# A minibinder against ribosome-binding factor A

The target surface covered by this 87-residue helical minibinder ran from a charged helix, across loops with exposed hydrophobic side chains, to a largely acidic patch. It belonged to ribosome-binding factor A from Afipia carboxidovorans. All structures were predicted, and every verdict on binding was computed from them rather than measured.

Target sequence: MPRHSRGKSSSSASGASQRQLRVGELIRHAMADILAQGGVHDDTLAGHIITVPEVRMSPDLKLATVYVMPLGGHDTEAVLAALAHNKKFLRGEVAHRVNLKFAPELRFRVDERFDEAERIEKLLRTPAVQRDLNSDSDDNA

Starting binder: SVDAQVEALVRHAKERGELKTAKQEEAYRKLARKALEVQRRLLAPKDGSLEAAARFKDDDGNPRGLRYRLRKLSDLFAQPQAEIRKQ

In silico complex, binder last:
Amino acid sequence: MPRHSRGKSSSSASGASQRQLRVGELIRHAMADILAQGGVHDDTLAGHIITVPEVRMSPDLKLATVYVMPLGGHDTEAVLAALAHNKKFLRGEVAHRVNLKFAPELRFRVDERFDEAERIEKLLRTPAVQRDLNSDSDDNA
Amino acid sequence: SVDAQVEALVRHAKERGELKTAKQEEAYRKLARKALEVQRRLLAPKDGSLEAAARFKDDDGNPRGLRYRLRKLSDLFAQPQAEIRKQ
């Protein structure tokens, strides 16, 4: 069971501080935006829609673990390698966008919780994503 | 820009031999644009501000939230379209 009890964000928390969570979310948004707009000159990255579901910060804010999942792509290893290859560029772009005094190191991981949840979701066959896609037609019109 | 990314996705799919007709190309372009738009909406805060994005909404799990919806989007983008194009 990869998920921890969500009610345990108390002081004993494993416990990203409010600052860690805030910085992580800012970096998540910056990374997702950079990748969605083709901001990296890399053929592998340009050929995939890469989502960034989560970024976790170390307690000292010097390391950002960036969890990624390429949409429609099966090339997760190649995407991870391409992200790591472009790490210095991405680090600079992120620091610029979020106005951080210290640019954190970036580490890229595939979102394994994404894969685990997919098994369960196949059994559920949830229409929620279908509605999201359909209402995007309405909402984005 | 999103437009530039859509064209890059189409070009790479053509280079891989996945899009062989203009009709397949047009269908893929529409799907890729929709997937990008849906992804950006799912990843952005509802208000669109960085302060709203700094909320710790996703740190305690989202069984029917962000990851779940992104996974379903990924499934819809990858498998049915690739299979259709192979025909």

## Binder helix 2 and the middle of the site

The first trial made the swap Q39N in binder helix 2, where the glutamine had rested against target T51. Predicted binding was essentially unchanged, and the swap was not kept. The shorter amide lay against target I49 instead, apparently trading one contact for another.

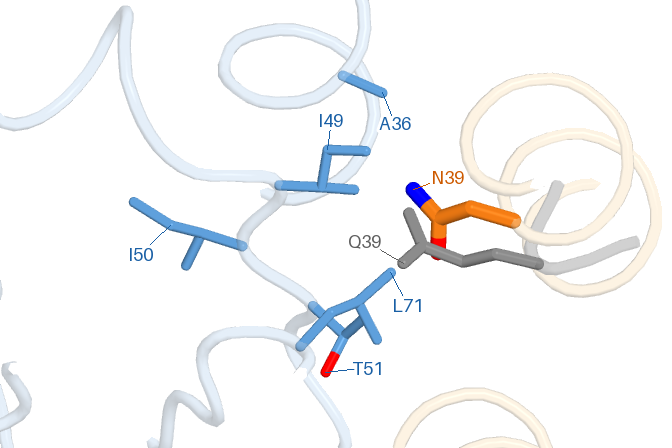
Q39N beside target I49 and T51, with the old side chain gray, the new one orange and target residues blue. Throughout, dashed lines are the polar contacts of just the one model drawn; a bond that most other predictions lack is treated as absent in the text.

Next, Q39N was paired with L43N, replacing a helix 2 leucine that had only grazed target R28, H29 and A32. This brought a predicted gain, and both swaps entered the best design so far. Binder N43 hydrogen-bonded to target R28 and packed against A32, while binder P45 settled onto target H29. Since Q39N alone had been neutral, the polar residue at 43 probably made the difference.

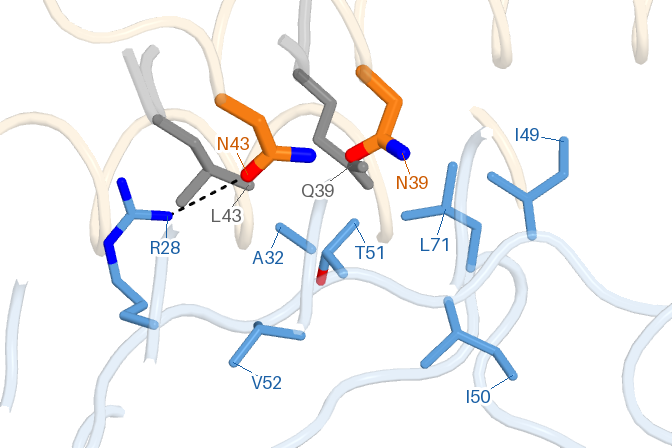
Q39N and L43N with target R28, A32, I49 and T51.

N39S shortened the binder side chain that now touched target I49. A predicted loss followed, so N39 stayed. Serine scarcely reached target I49 or T51 and may have been too small for this spot.

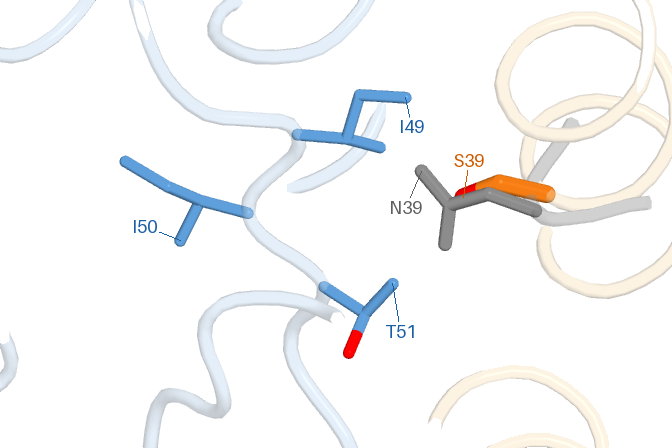
N39S near target I49, I50 and T51.

## Binder helices 4 and 1 along the target loops

L70W replaced a helix 4 leucine lying on target T51 and P53, and came with R85T, at a position in the same helix without lasting target contact. The prediction stayed about level, and neither was kept. The tryptophan hydrogen-bonded to target T51 and packed against M69 and L71. Losses elsewhere may have offset this, including the bond from binder N43 to target R28 and the salt bridge from binder R67 to target E54.

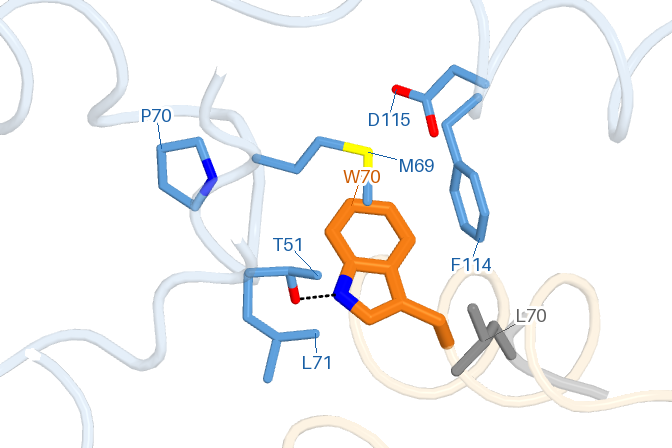
L70W among target T51, M69 and L71, with the old binder laid onto the new pose.

In helix 1, Q5R replaced a glutamine that hydrogen-bonded to the backbone of target A36. The result was a predicted gain, and R5 was carried forward. The arginine bonded to the backbones of target A36, A46 and H48 and lay along A36, Q37 and G38. Its long reach and several hydrogen-bond donors likely suited the carbonyls where the target helix gave way to a loop.

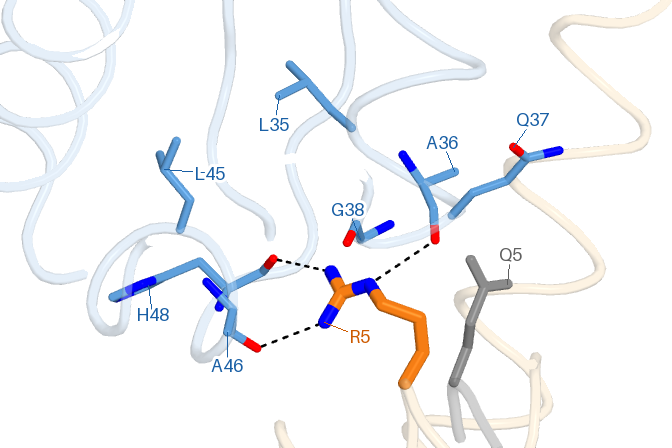
Q5R with target A36, Q37, G38, A46 and H48.

Back in helix 4, Y68F and L70Y were tried together. Binder Y68 had touched target F114 and L133, and binder L70 had covered target T51 and P53. The pair was dropped after a predicted loss. F68 held no stable contact, and Y70 hydrogen-bonded to target R28 while binder N43 lost its own bond to that arginine. Either the lost packing or competition for R28 could have been responsible.

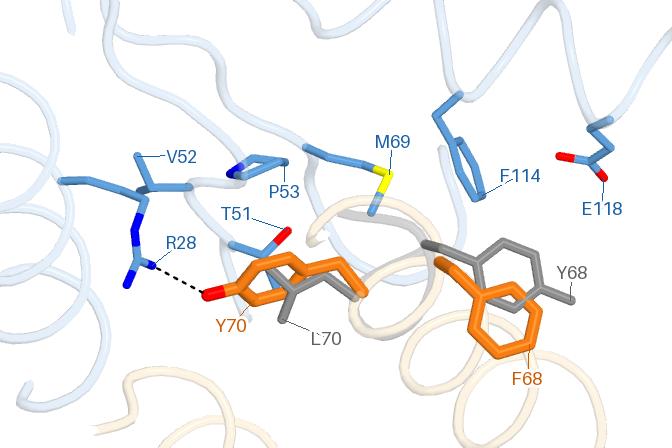
Y68F and L70Y near target R28, T51, P53 and F114.

R5L put leucine in place of the binder arginine that bonded to the backbones of target A36, A46 and H48. The predicted loss was large, and the swap was discarded. The binder could no longer be placed reliably on the target, plausibly because a leucine side chain could make none of those bonds.

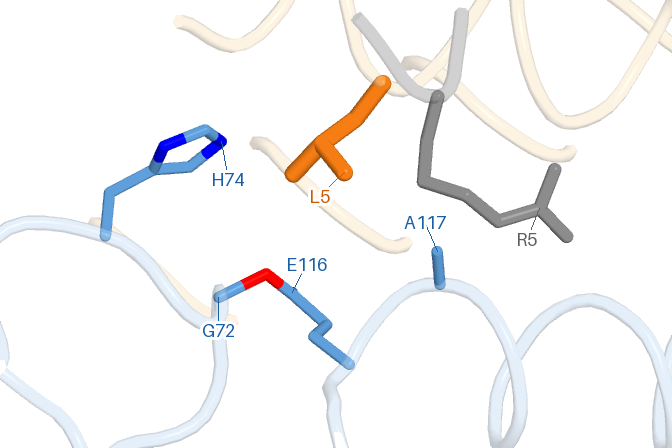
R5L with target G72, H74, E116 and A117, with the old binder laid onto the new pose.

R5F exchanged the same backbone-bonding arginine for an aromatic ring. It produced a predicted loss, milder than leucine's, and R5 remained. Phenylalanine packed against target A36, G38, A46 and H48 without hydrogen bonds, suggesting that filling the space recovered only part of arginine's contribution.

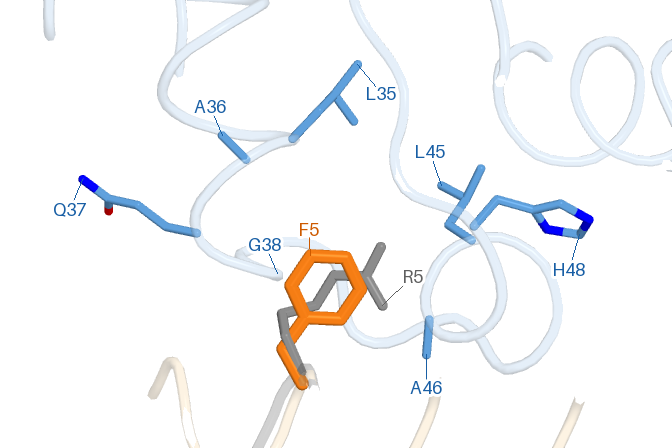
R5F beside target A36, G38, A46 and H48, with the old binder laid onto the new pose.

## Binder helix 2 opposite target R28 and H29

N43L restored the binder's original leucine where asparagine had bonded to target R28 and touched A32. The reversal gave a predicted loss and was not kept. Leucine still met target A32, and its backbone bonded to H29, but the R28 bond was gone. This supported the idea that a polar side chain suited the position.

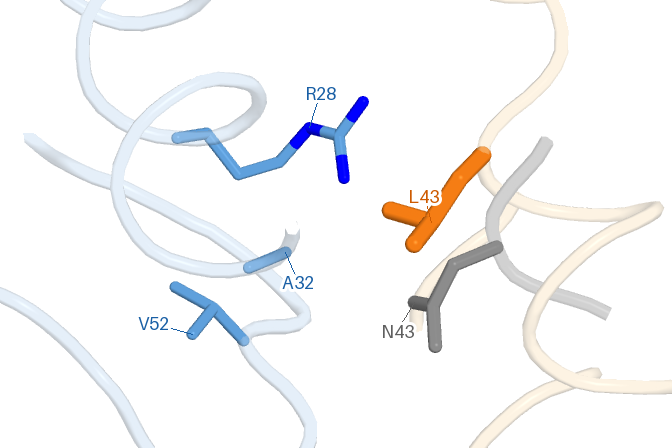
N43L with target R28, A32 and V52.

N43S replaced the same asparagine, with its contacts to target R28 and A32. This was a predicted gain, and S43 joined the best design so far. Serine bonded to target R28 through its own backbone. A smaller side chain may have let the main chain sit more favorably, though the contacts alone did not explain the improvement.

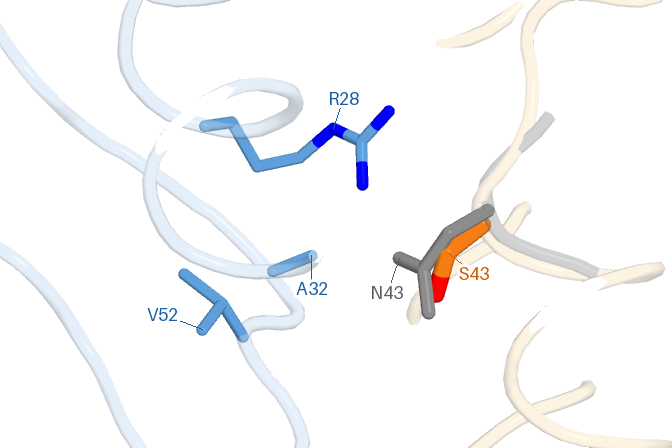
N43S with target R28, A32 and V52.

The next trial combined S43N with D47P. Binder S43 had made that backbone bond to target R28, while binder D47, in the following loop, had no consistent partner. Little changed in predicted binding, so both were left behind. N43 hydrogen-bonded to target R28 and H29, and the proline packed against target E25, L26 and H29. Because asparagine alone had fared worse than serine, the proline may have made up the difference.

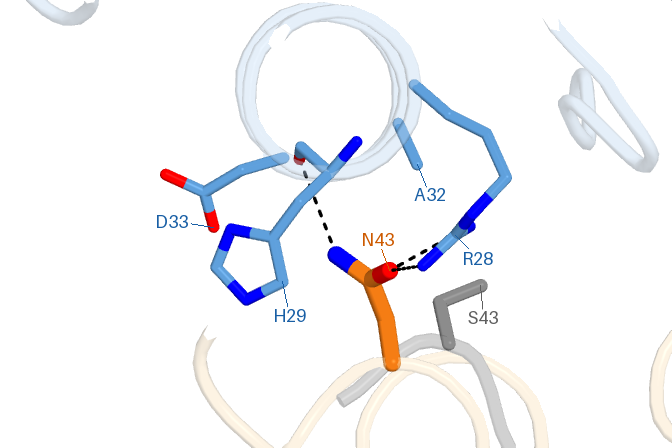
S43N beside target R28, H29, A32 and D33.

## The target's I49 patch and charged flanks

L36V trimmed a helix 2 leucine that leaned on target I49. The swap was neutral in the prediction and was not adopted. Valine still reached I49, so either hydrophobic side chain seemed adequate.

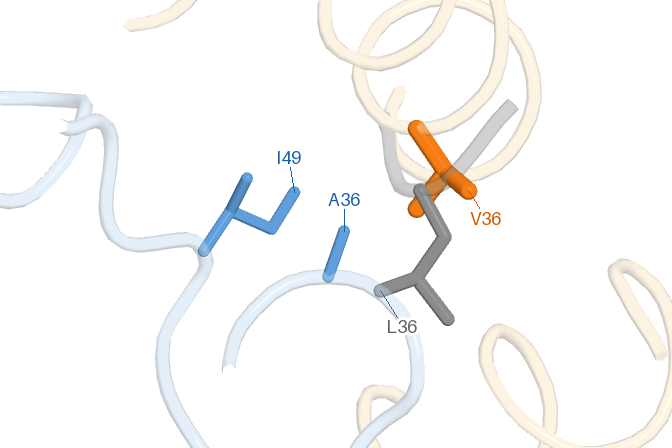
L36V near target A36 and I49.

R40Q and R64I removed two binder arginines. R40 in helix 2 had no persistent contact at this stage, whereas R64, in a loop, packed against target L133 and D136 and formed a salt bridge with the latter. Together they caused a predicted loss, and both arginines stayed. Neither replacement engaged the target steadily. The missing salt bridge was a plausible cause, but neither swap was tested alone.

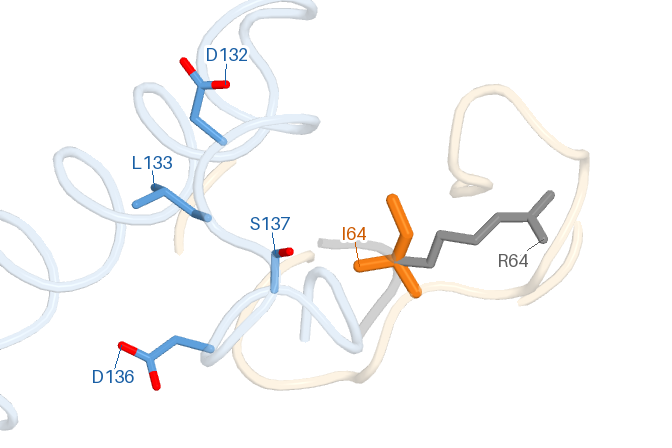
R64I with target D132, L133, D136 and S137.

P45S altered the binder loop proline resting on target H29. It came out as a predicted loss and was set aside. Serine only brushed target E25 and R28, so the cost may have come from lost ring packing or a more flexible loop.

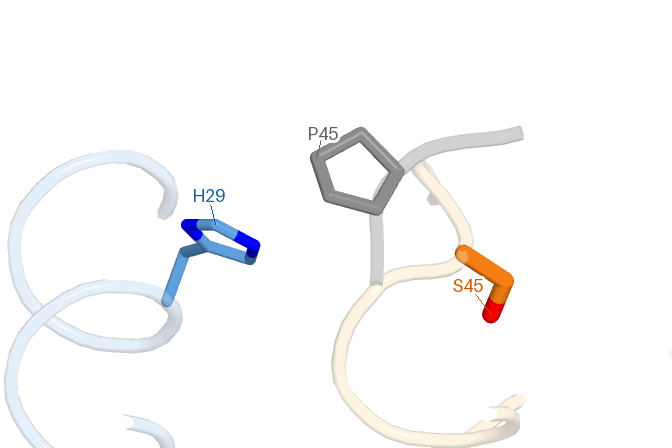
P45S beside target H29.

In helix 4, L66H replaced a leucine packed against target R28. The prediction showed a loss, leaving L66 in place. Histidine kept that packing and added hydrogen bonds to target E25 and R28, but the binder shifted. Its S74 lost a bond to the backbone of target G72, and its F77 left target I49, which perhaps outweighed the new bonds.

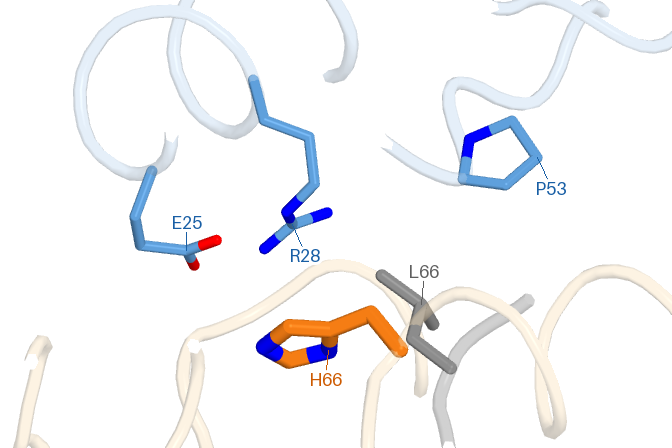
L66H with target E25, R28 and P53, with the old binder laid onto the new pose.

## The interface as a whole

The best design overall carried Q5R, Q39N and L43S. It showed a large predicted gain over the start, with moderate confidence in the modelled interface.

Final binder: SVDARVEALVRHAKERGELKTAKQEEAYRKLARKALEVNRRLSAPKDGSLEAAARFKDDDGNPRGLRYRLRKLSDLFAQPQAEIRKQ

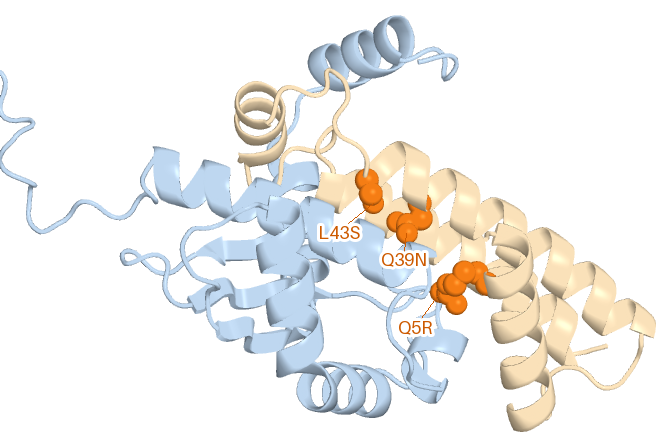
The final complex, with the target pale blue, the binder pale orange and side chains that differ from the start as orange spheres.

The predictions most clearly favored arginine at binder position 5, bonding to the backbones of target A36, A46 and H48, and a small polar residue at 43, preferably serine, facing target R28. They also preferred proline at 45 against target H29 and leucine at 66 against target R28. Binder position 36 accepted leucine or valine, and 39 accepted either amide.

Binder L9, L70, L73 and F77 supplied hydrophobic packing across target I49, T51, P53 and L71, while binder R64, R67 and R71 paired with target acids. None of these was changed alone, so their importance rested mainly on modelled contacts.

The predictions argued against hydrophobic replacements at binder positions 5 and 43, serine at 39 or 45, histidine at 66, and the pairs Y68F with L70Y and R40Q with R64I. Larger rings at 70 brought no predicted benefit in the combinations tried, where new hydrogen bonds came with the loss of existing contacts.